# Mutating a minibinder against cytochrome c

The target was cytochrome c from Pseudomonadota.

Target sequence: MKLLLFLFLTVLINFETHASDFEKALDTIELRKASMQGIWARIKRLAPFIDVDSNLDYNEELAVQDAKDIKLLLEKSKDLWPKSTDLSTRNLTNATPAIWAVEEYFNKLYSKAEIAASNLEIALNNNNWEKVDLEMCNLGNACGTCHASFRRLLTSQLANEASAWSGKYIKDCK

Starting binder: QSSSSSKLFLKQVKELYEAIKKVDPKTRKELLKELGYNIQAITGFDDYDVDDFDDDDDELDNFEDFLDALKEYLQ

Predicted structure:
Amino acid sequence: MKLLLFLFLTVLINFETHASDFEKALDTIELRKASMQGIWARIKRLAPFIDVDSNLDYNEELAVQDAKDIKLLLEKSKDLWPKSTDLSTRNLTNATPAIWAVEEYFNKLYSKAEIAASNLEIALNNNNWEKVDLEMCNLGNACGTCHASFRRLLTSQLANEASAWSGKYIKDCK
Amino acid sequence: QSSSSSKLFLKQVKELYEAIKKVDPKTRKELLKELGYNIQAITGFDDYDVDDFDDDDDELDNFEDFLDALKEYLQ
Repeated sequence: MKLLLFLFLTVLINFETHASDFEKALDTIELRKASMQGIWARIKRLAPFIDVDSNLDYNEELAVQDAKDIKLLLEKSKDLWPKSTDLSTRNLTNATPAIWAVEEYFNKLYSKAEIAASNLEIALNNNNWEKVDLEMCNLGNACGTCHASFRRLLTSQLANEASAWSGKYIKDCK
Repeated sequence: QSSSSSKLFLKQVKELYEAIKKVDPKTRKELLKELGYNIQAITGFDDYDVDDFDDDDDELDNFEDFLDALKEYLQ
């Protein structure tokens, strides 16, 4: 009786631990999705400003801050890709298993996006518009290459919208 | 006609392809098909049937043919 009860309790404890680990994986997926949504929200206003130089309420100071925030969101979200979130076969993420099959290459592309966002912030702060155009192109190319390499497209409208934007920078830079 | 962006993208995809070639054959078949679909969706290149990549264990040759066609499209 005592041994069977002890074995039963050990099984229950392990079951609860595994459920907690799975819940953490889902939270991690949601956090990286929110980070990408935050980046996209800033791209949606920053990219037209660079192209049009509008005199609306959006301005250079806000553009510098948005580029900085894109950089910071990339930096904070790069650790949100643990193997425990390799869950695309469960339809719980649009991130493909390729991320973990070639993880070193994934991290290389992530770093290219970070570098481009950092250089874009610097160029905007210095009013170096030739460099702004270059680094916007580099950022778009890095985002587009990463999405083409590691993201399933047909299951997310947000991903498809961001892919359409970044697809421009794969084919043509400004 | 190729832009600097297109050349960089193709170079990066080829580097990814070389890394995928080292993965076990069953897994890489799935990875190359997913990669083909994603590339088509991002670039708009739709003159290729990605479902055919894993036919007759020729996934490497089929993907290489896809890359050659993609390079022509992006010129």

All structures and outcomes described here were predicted by computation, and none was measured.

## 1. L16Y/L31E

L16Y/L31E rendered the binder far less potent in prediction than its parent, the starting design. In the parent, L16 of helix 1 lay against target V102, Y105, S149 and F150, and L31 of helix 2 against target A98. The mutant had no reliable pose, but extra bulk or a new charge may have suited these largely nonpolar surfaces poorly.

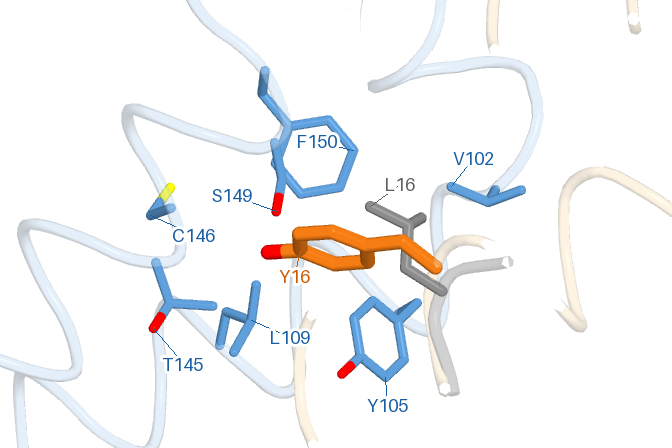
L16Y overlaid on the parent's pose near target V102, Y105, S149 and F150, with the old side chain gray, the new one orange and target residues blue. Each close-up shows one of several predicted models, with close polar atoms joined by dashes; only those that persist from model to model count as bonds in the text.

## 2. S6L/I39E/L74Y

The set S6L/I39E/L74Y was predicted to underperform the parent by a wide margin. Binder S6 had hydrogen-bonded to the backbone of target I170 and K171, I39 had grazed target A148, and L74 in helix 3 had rested on target K171. Leucine lacks serine's hydroxyl, a possible cost, although no dependable pose emerged to test that.

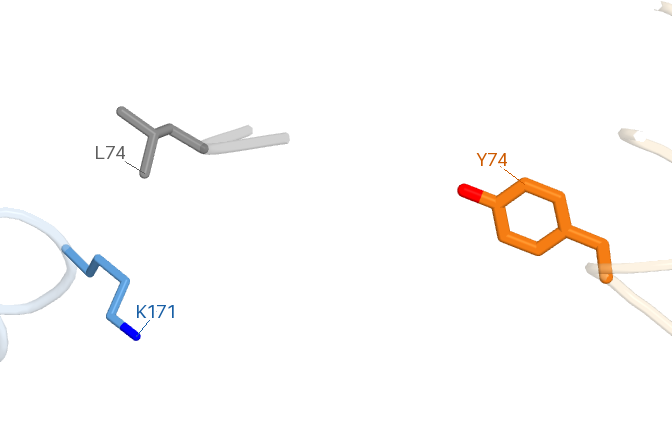
L74Y superimposed on the parent's pose, beside target K171.

## 3. L16I/A19K

The computed binding verdict on L16I/A19K was much worsened. Both original side chains had touched target V102. Isoleucine branches closer to the backbone than leucine, and lysine brings a charge, so either might have disturbed this greasy contact. The mutant's placement remained uncertain.

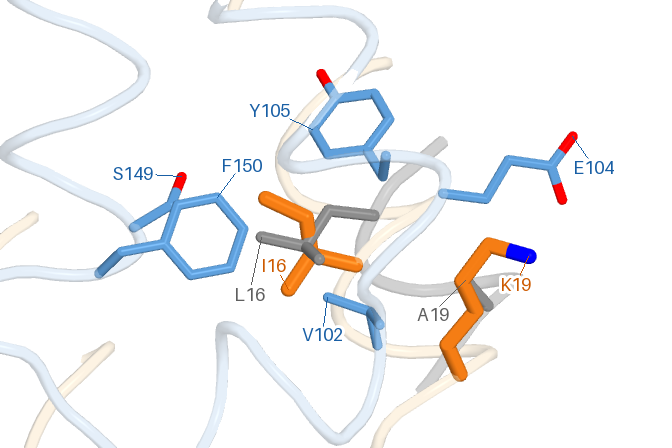
L16I and A19K with target V102, E104, Y105, S149 and F150.

## 4. S3W/N38S

S3W/N38S made the binder much less potent in the model, which could not place it with confidence. Binder S3 had hydrogen-bonded to the backbone of target K171, and N38 in helix 2 to that of target A148 and R151. A serine at 38 may have been too short to span the same gap.

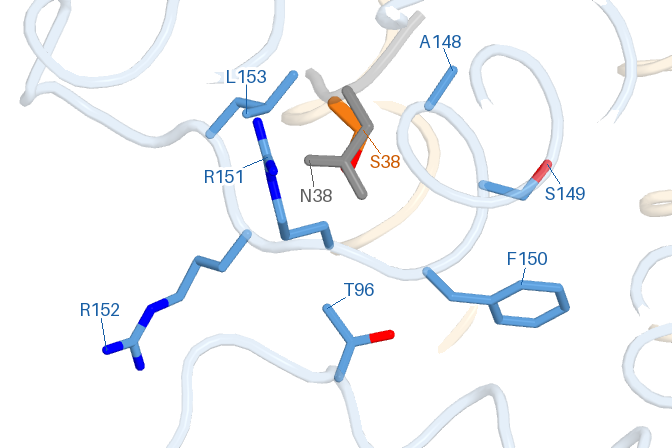
N38S near target A148, R151 and neighboring residues.

## 5. E15R/N38D/I42W

Against the parent, E15R/N38D/I42W stood far lower in predicted binding, with no credible pose. The charge reversal removed the acidic partner of target K108. Aspartate at 38 lacked asparagine's ability to donate hydrogen bonds, and tryptophan enlarged a side chain already lying against target A148, S163 and I170. Any of these could have contributed.

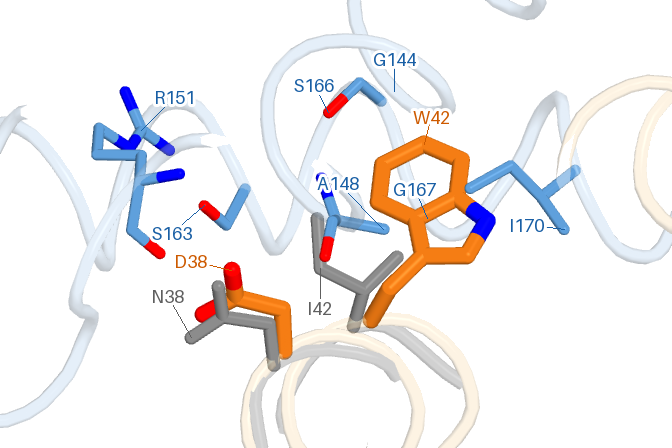
I42W and N38D laid onto the parent's pose near target A148, R151, S163 and I170.

## 6. L8R/I42A

With L8R/I42A, the predicted verdict was weaker binding. Binder L8 had leaned on target N141 and now carried a charge, while alanine removed most of the nonpolar surface at 42. Lost packing was a plausible cause, though the complex was too uncertain to show it.

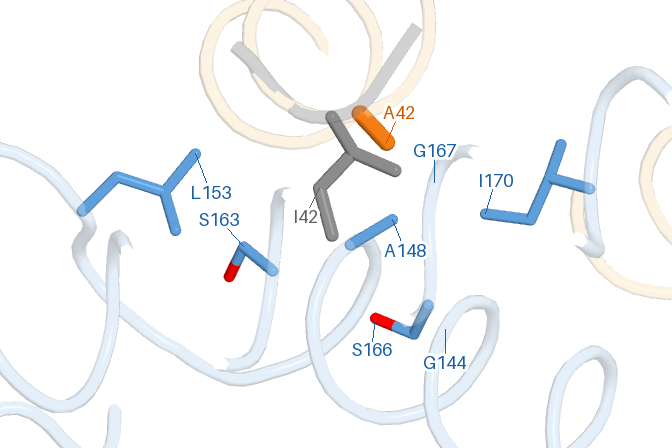
I42A placed on the parent's pose, with target A148, S163, G167 and I170.

## 7. F9L/L16Y

F9L/L16Y left the binder less potent in prediction. The ring of F9, in helix 1, had covered target T145, A148 and I170, and leucine offered less surface. Tyrosine again added bulk and a hydroxyl at 16. No trustworthy pose separated the two effects.

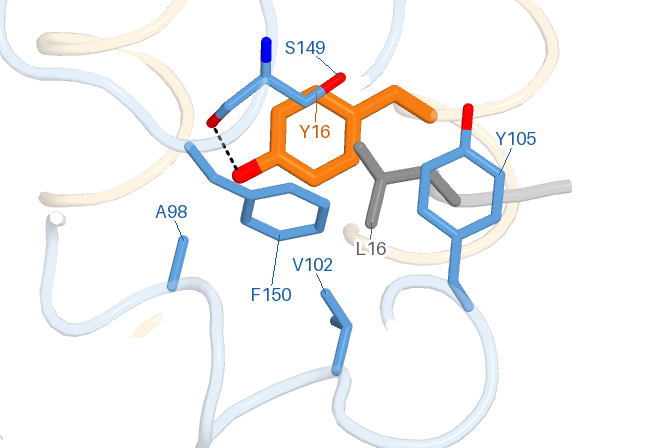
L16Y among target A98, V102, Y105, S149 and F150.

## 8. F9W/L16W/L35K

F9W/L16W/L35K was computed to underperform the parent, and its position on the target was unresolved. The tryptophans may have crowded the helix 1 contacts. Lysine also put a charge on helix 2, where L35 had brushed target A148 and S149.

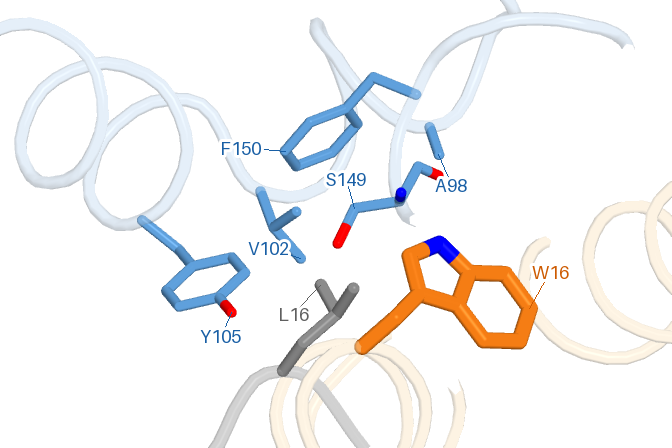
L16W with target A98, V102, Y105, S149 and F150.

## 9. L8I/F9W

Modelled binding worsened with L8I/F9W, again without a reliable pose. Both mutations preserved nonpolar character, at positions that had met target N141 and I170 respectively. This suggested that shape mattered as well as hydrophobicity.

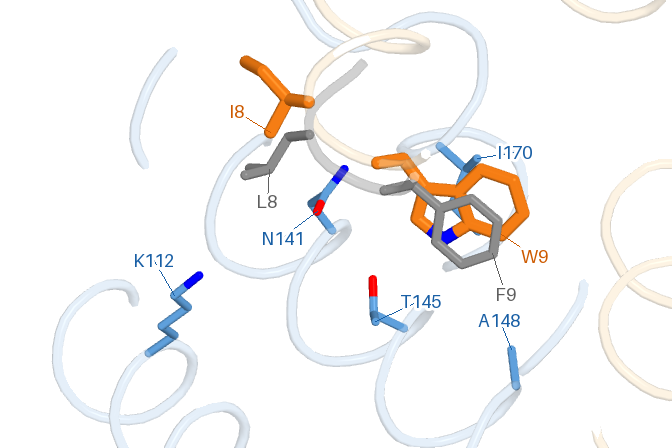
F9W and L8I near target N141, T145, A148 and I170.

## 10. F9L/L31Y

F9L/L31Y rendered the binder far less potent by prediction. It shrank the side chain facing target I170 and set a large ring where leucine had met target A98. Either could have spoiled the fit, but no convincing complex emerged, and the starting design remained the parent.

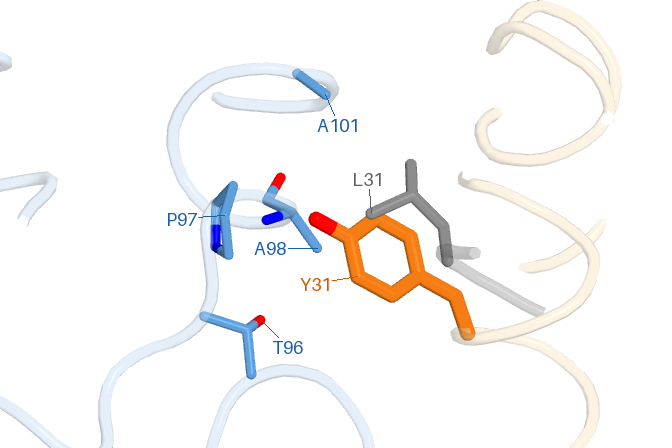
L31Y beside target T96, P97, A98 and A101.

## 11. S5D/E30I/L31V

S5D/E30I/L31V was predicted to outperform the parent and was carried forward. Binder S5 had contacted target N141, Y169 and C173, whereas D5 lay against target K171 and hydrogen-bonded to the backbone of D172. Binder I30 grazed target P97, where glutamate had made no steady contact, and V31 kept the contact with target A98.

Binder V23, in a loop, also reached target A101, while S3 and S6 lost hydrogen bonds to the target backbone. Better nonpolar seating may have outweighed those losses, but no single mutation could be credited.

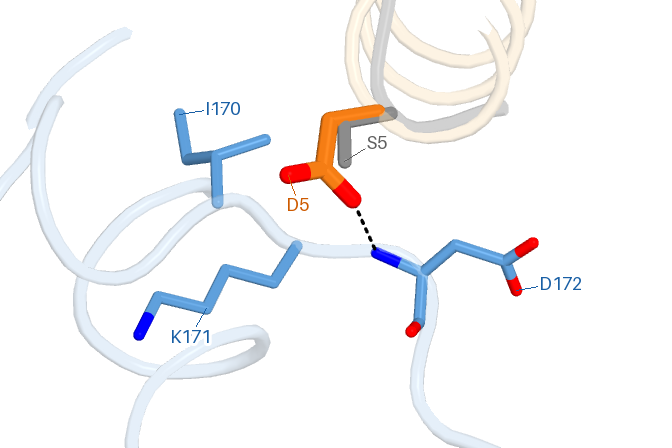
S5D with target I170, K171 and D172, the old binder laid onto the new pose.

## 12. S4H/I30Y

The predicted verdict on S4H/I30Y was a large loss of binding. Histidine gave up the faint contact of binder S4 with target D172. Tyrosine spread over target S88, T89 and P97, but binder Q12 lost its hydrogen bond to target T145. These changes did not readily explain so large a drop.

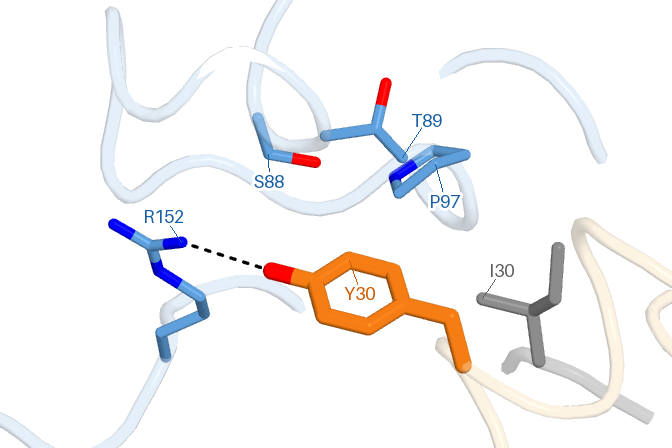
I30Y with target S88, T89, P97 and R152.

## 13. D5S/V23T

D5S/V23T made the binder less potent in the model. Serine at 5 returned to target N141, Y169 and C173, abandoning K171 and D172. Threonine at 23 only skimmed target A101, against which valine had packed. Exchanging a methyl for a hydroxyl may have weakened that contact, though the reversion at 5 could equally have been responsible.

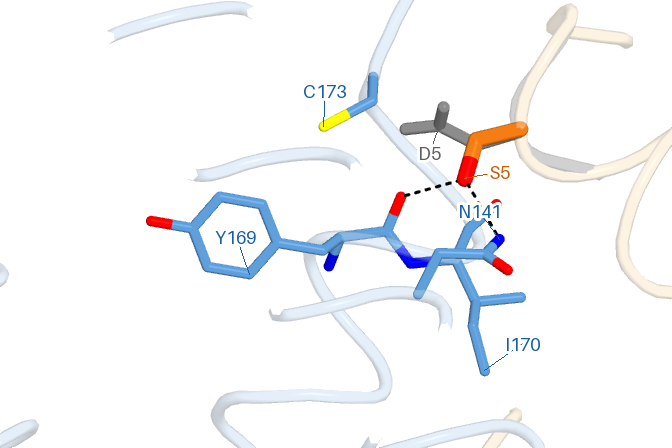
D5S near target N141, Y169, I170 and C173, the old binder overlaid on the new pose.

## 14. Q12E/V31I

Q12E/V31I stood below the parent in predicted binding. Glutamate at 12, in helix 1, still touched target T145 but lost glutamine's hydrogen bond to it, and isoleucine at 31 still met target A98. The binder shifted, and its D5 let go of target K171 and D172. Small local changes thus appeared to unsettle distant contacts.

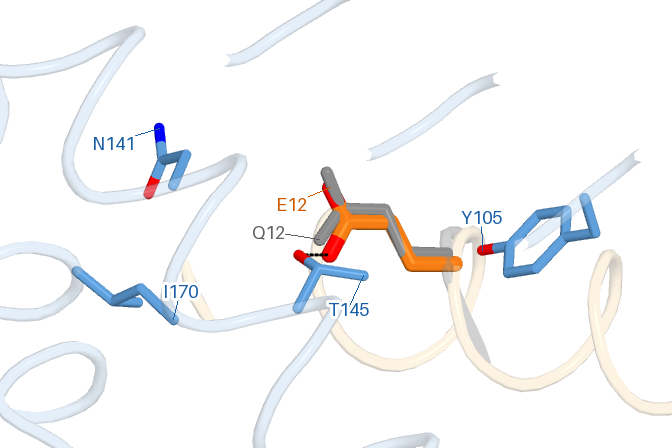
Q12E with target Y105, N141, T145 and I170.

## 15. E34D/E64D

Computed binding improved with E34D/E64D, which became the parent. In helix 2, D34 kept glutamate's contact with target T96 and added a salt bridge to target R152, a pairing that E34 had made in the starting design but not in the parent. The shorter acid may have positioned its charge better. Position 64, in helix 3, had no steady contact before or after, although its contribution was not isolated.

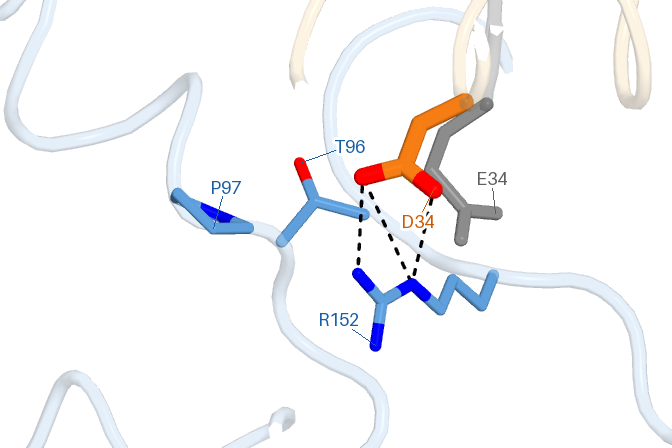
E34D beside target T96, P97 and R152.

## 16. Q12W/A19L

Q12W/A19L rendered the binder more potent in prediction, and both mutations were kept. Glutamine had engaged only target T145, whereas tryptophan covered target T145, A148, S149 and I170 and hydrogen-bonded to S149. Its broad ring and NH group seemed to suit this partly polar surface. Leucine at 19 extended alanine's contact with target V102 to Y105, and binder I30 settled onto target P97. The gain belonged to the pair of mutations.

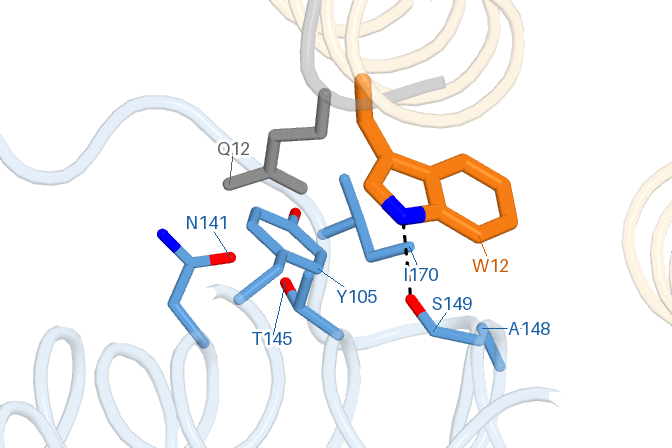
Q12W among target Y105, N141, T145, A148, S149 and I170.

## 17. L16Q/I42T

L16Q/I42T was predicted to fall far short of the parent. Binder L16 had by then rested on target Y105 and S149, and I42 on target G167. Making both side chains polar probably sacrificed hydrophobic packing, though no reliable pose confirmed it.

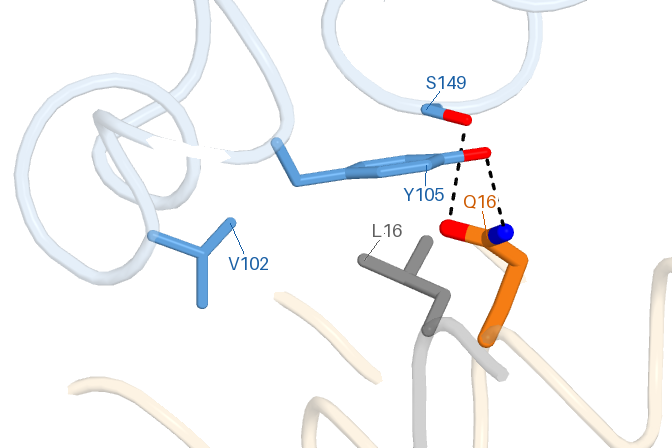
L16Q near target V102, Y105 and S149.

## 18. F9S/L16F

The modelled verdict on F9S/L16F was weaker binding. Phenylalanine at 16 added target A98 and F150 to leucine's contacts, binder E15 paired with target K108, and binder I20 reached target V102. Serine at 9, however, lost the contact with target I170. That loss may have outweighed the gains, or the ring at 16 may itself have fitted poorly.

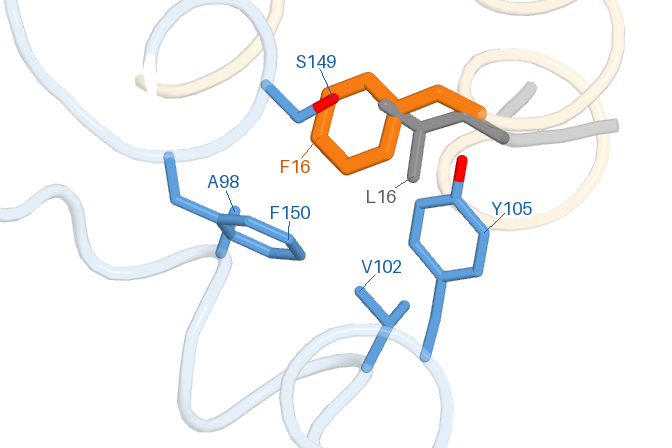
L16F with target A98, V102, Y105, S149 and F150.

## The resulting design

Mutant 16 was the best overall, carrying S5D/Q12W/A19L/E30I/L31V/E34D/E64D. It was predicted to bind far better than the starting design, and its interface was modelled with confidence.

Final binder: QSSSDSKLFLKWVKELYELIKKVDPKTRKIVLKDLGYNIQAITGFDDYDVDDFDDDDDELDNFDDFLDALKEYLQ

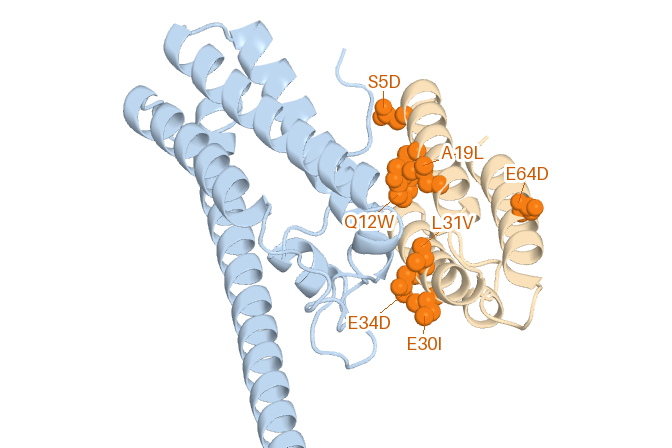
The final complex, with the target pale blue, the binder pale orange and the side chains that differ from the start shown as orange spheres.

## What the target wants

The predictions favored a nonpolar face on helix 1. Binder L8 and F9 lay on target I170, W12 spanned target T145, A148, S149 and I170, L16 met target Y105 and S149, and L19 covered target V102 and Y105. Compact hydrophobic residues continued the interface, with binder V23 on target A101, I30 and V31 around target P97 and A98, and A41 and I42 against target L153 and G167.

The favored polar residues were binder S4 and D5 beside target D172, N38 bonding to the backbone of target A148 and R151, and D34 against target T96. The salt bridge from D34 to target R152 did not persist in the final model.

The predictions disfavored every mutant that replaced binder L8, F9, L16, N38 or I42, as well as those with tyrosine at 30 or 31 or a charge at 12, 19 or 31. Because mutations always came in groups, these are cautions rather than verdicts on single residues. Overall, the models favored keeping that core and fitting additional nonpolar surface around it.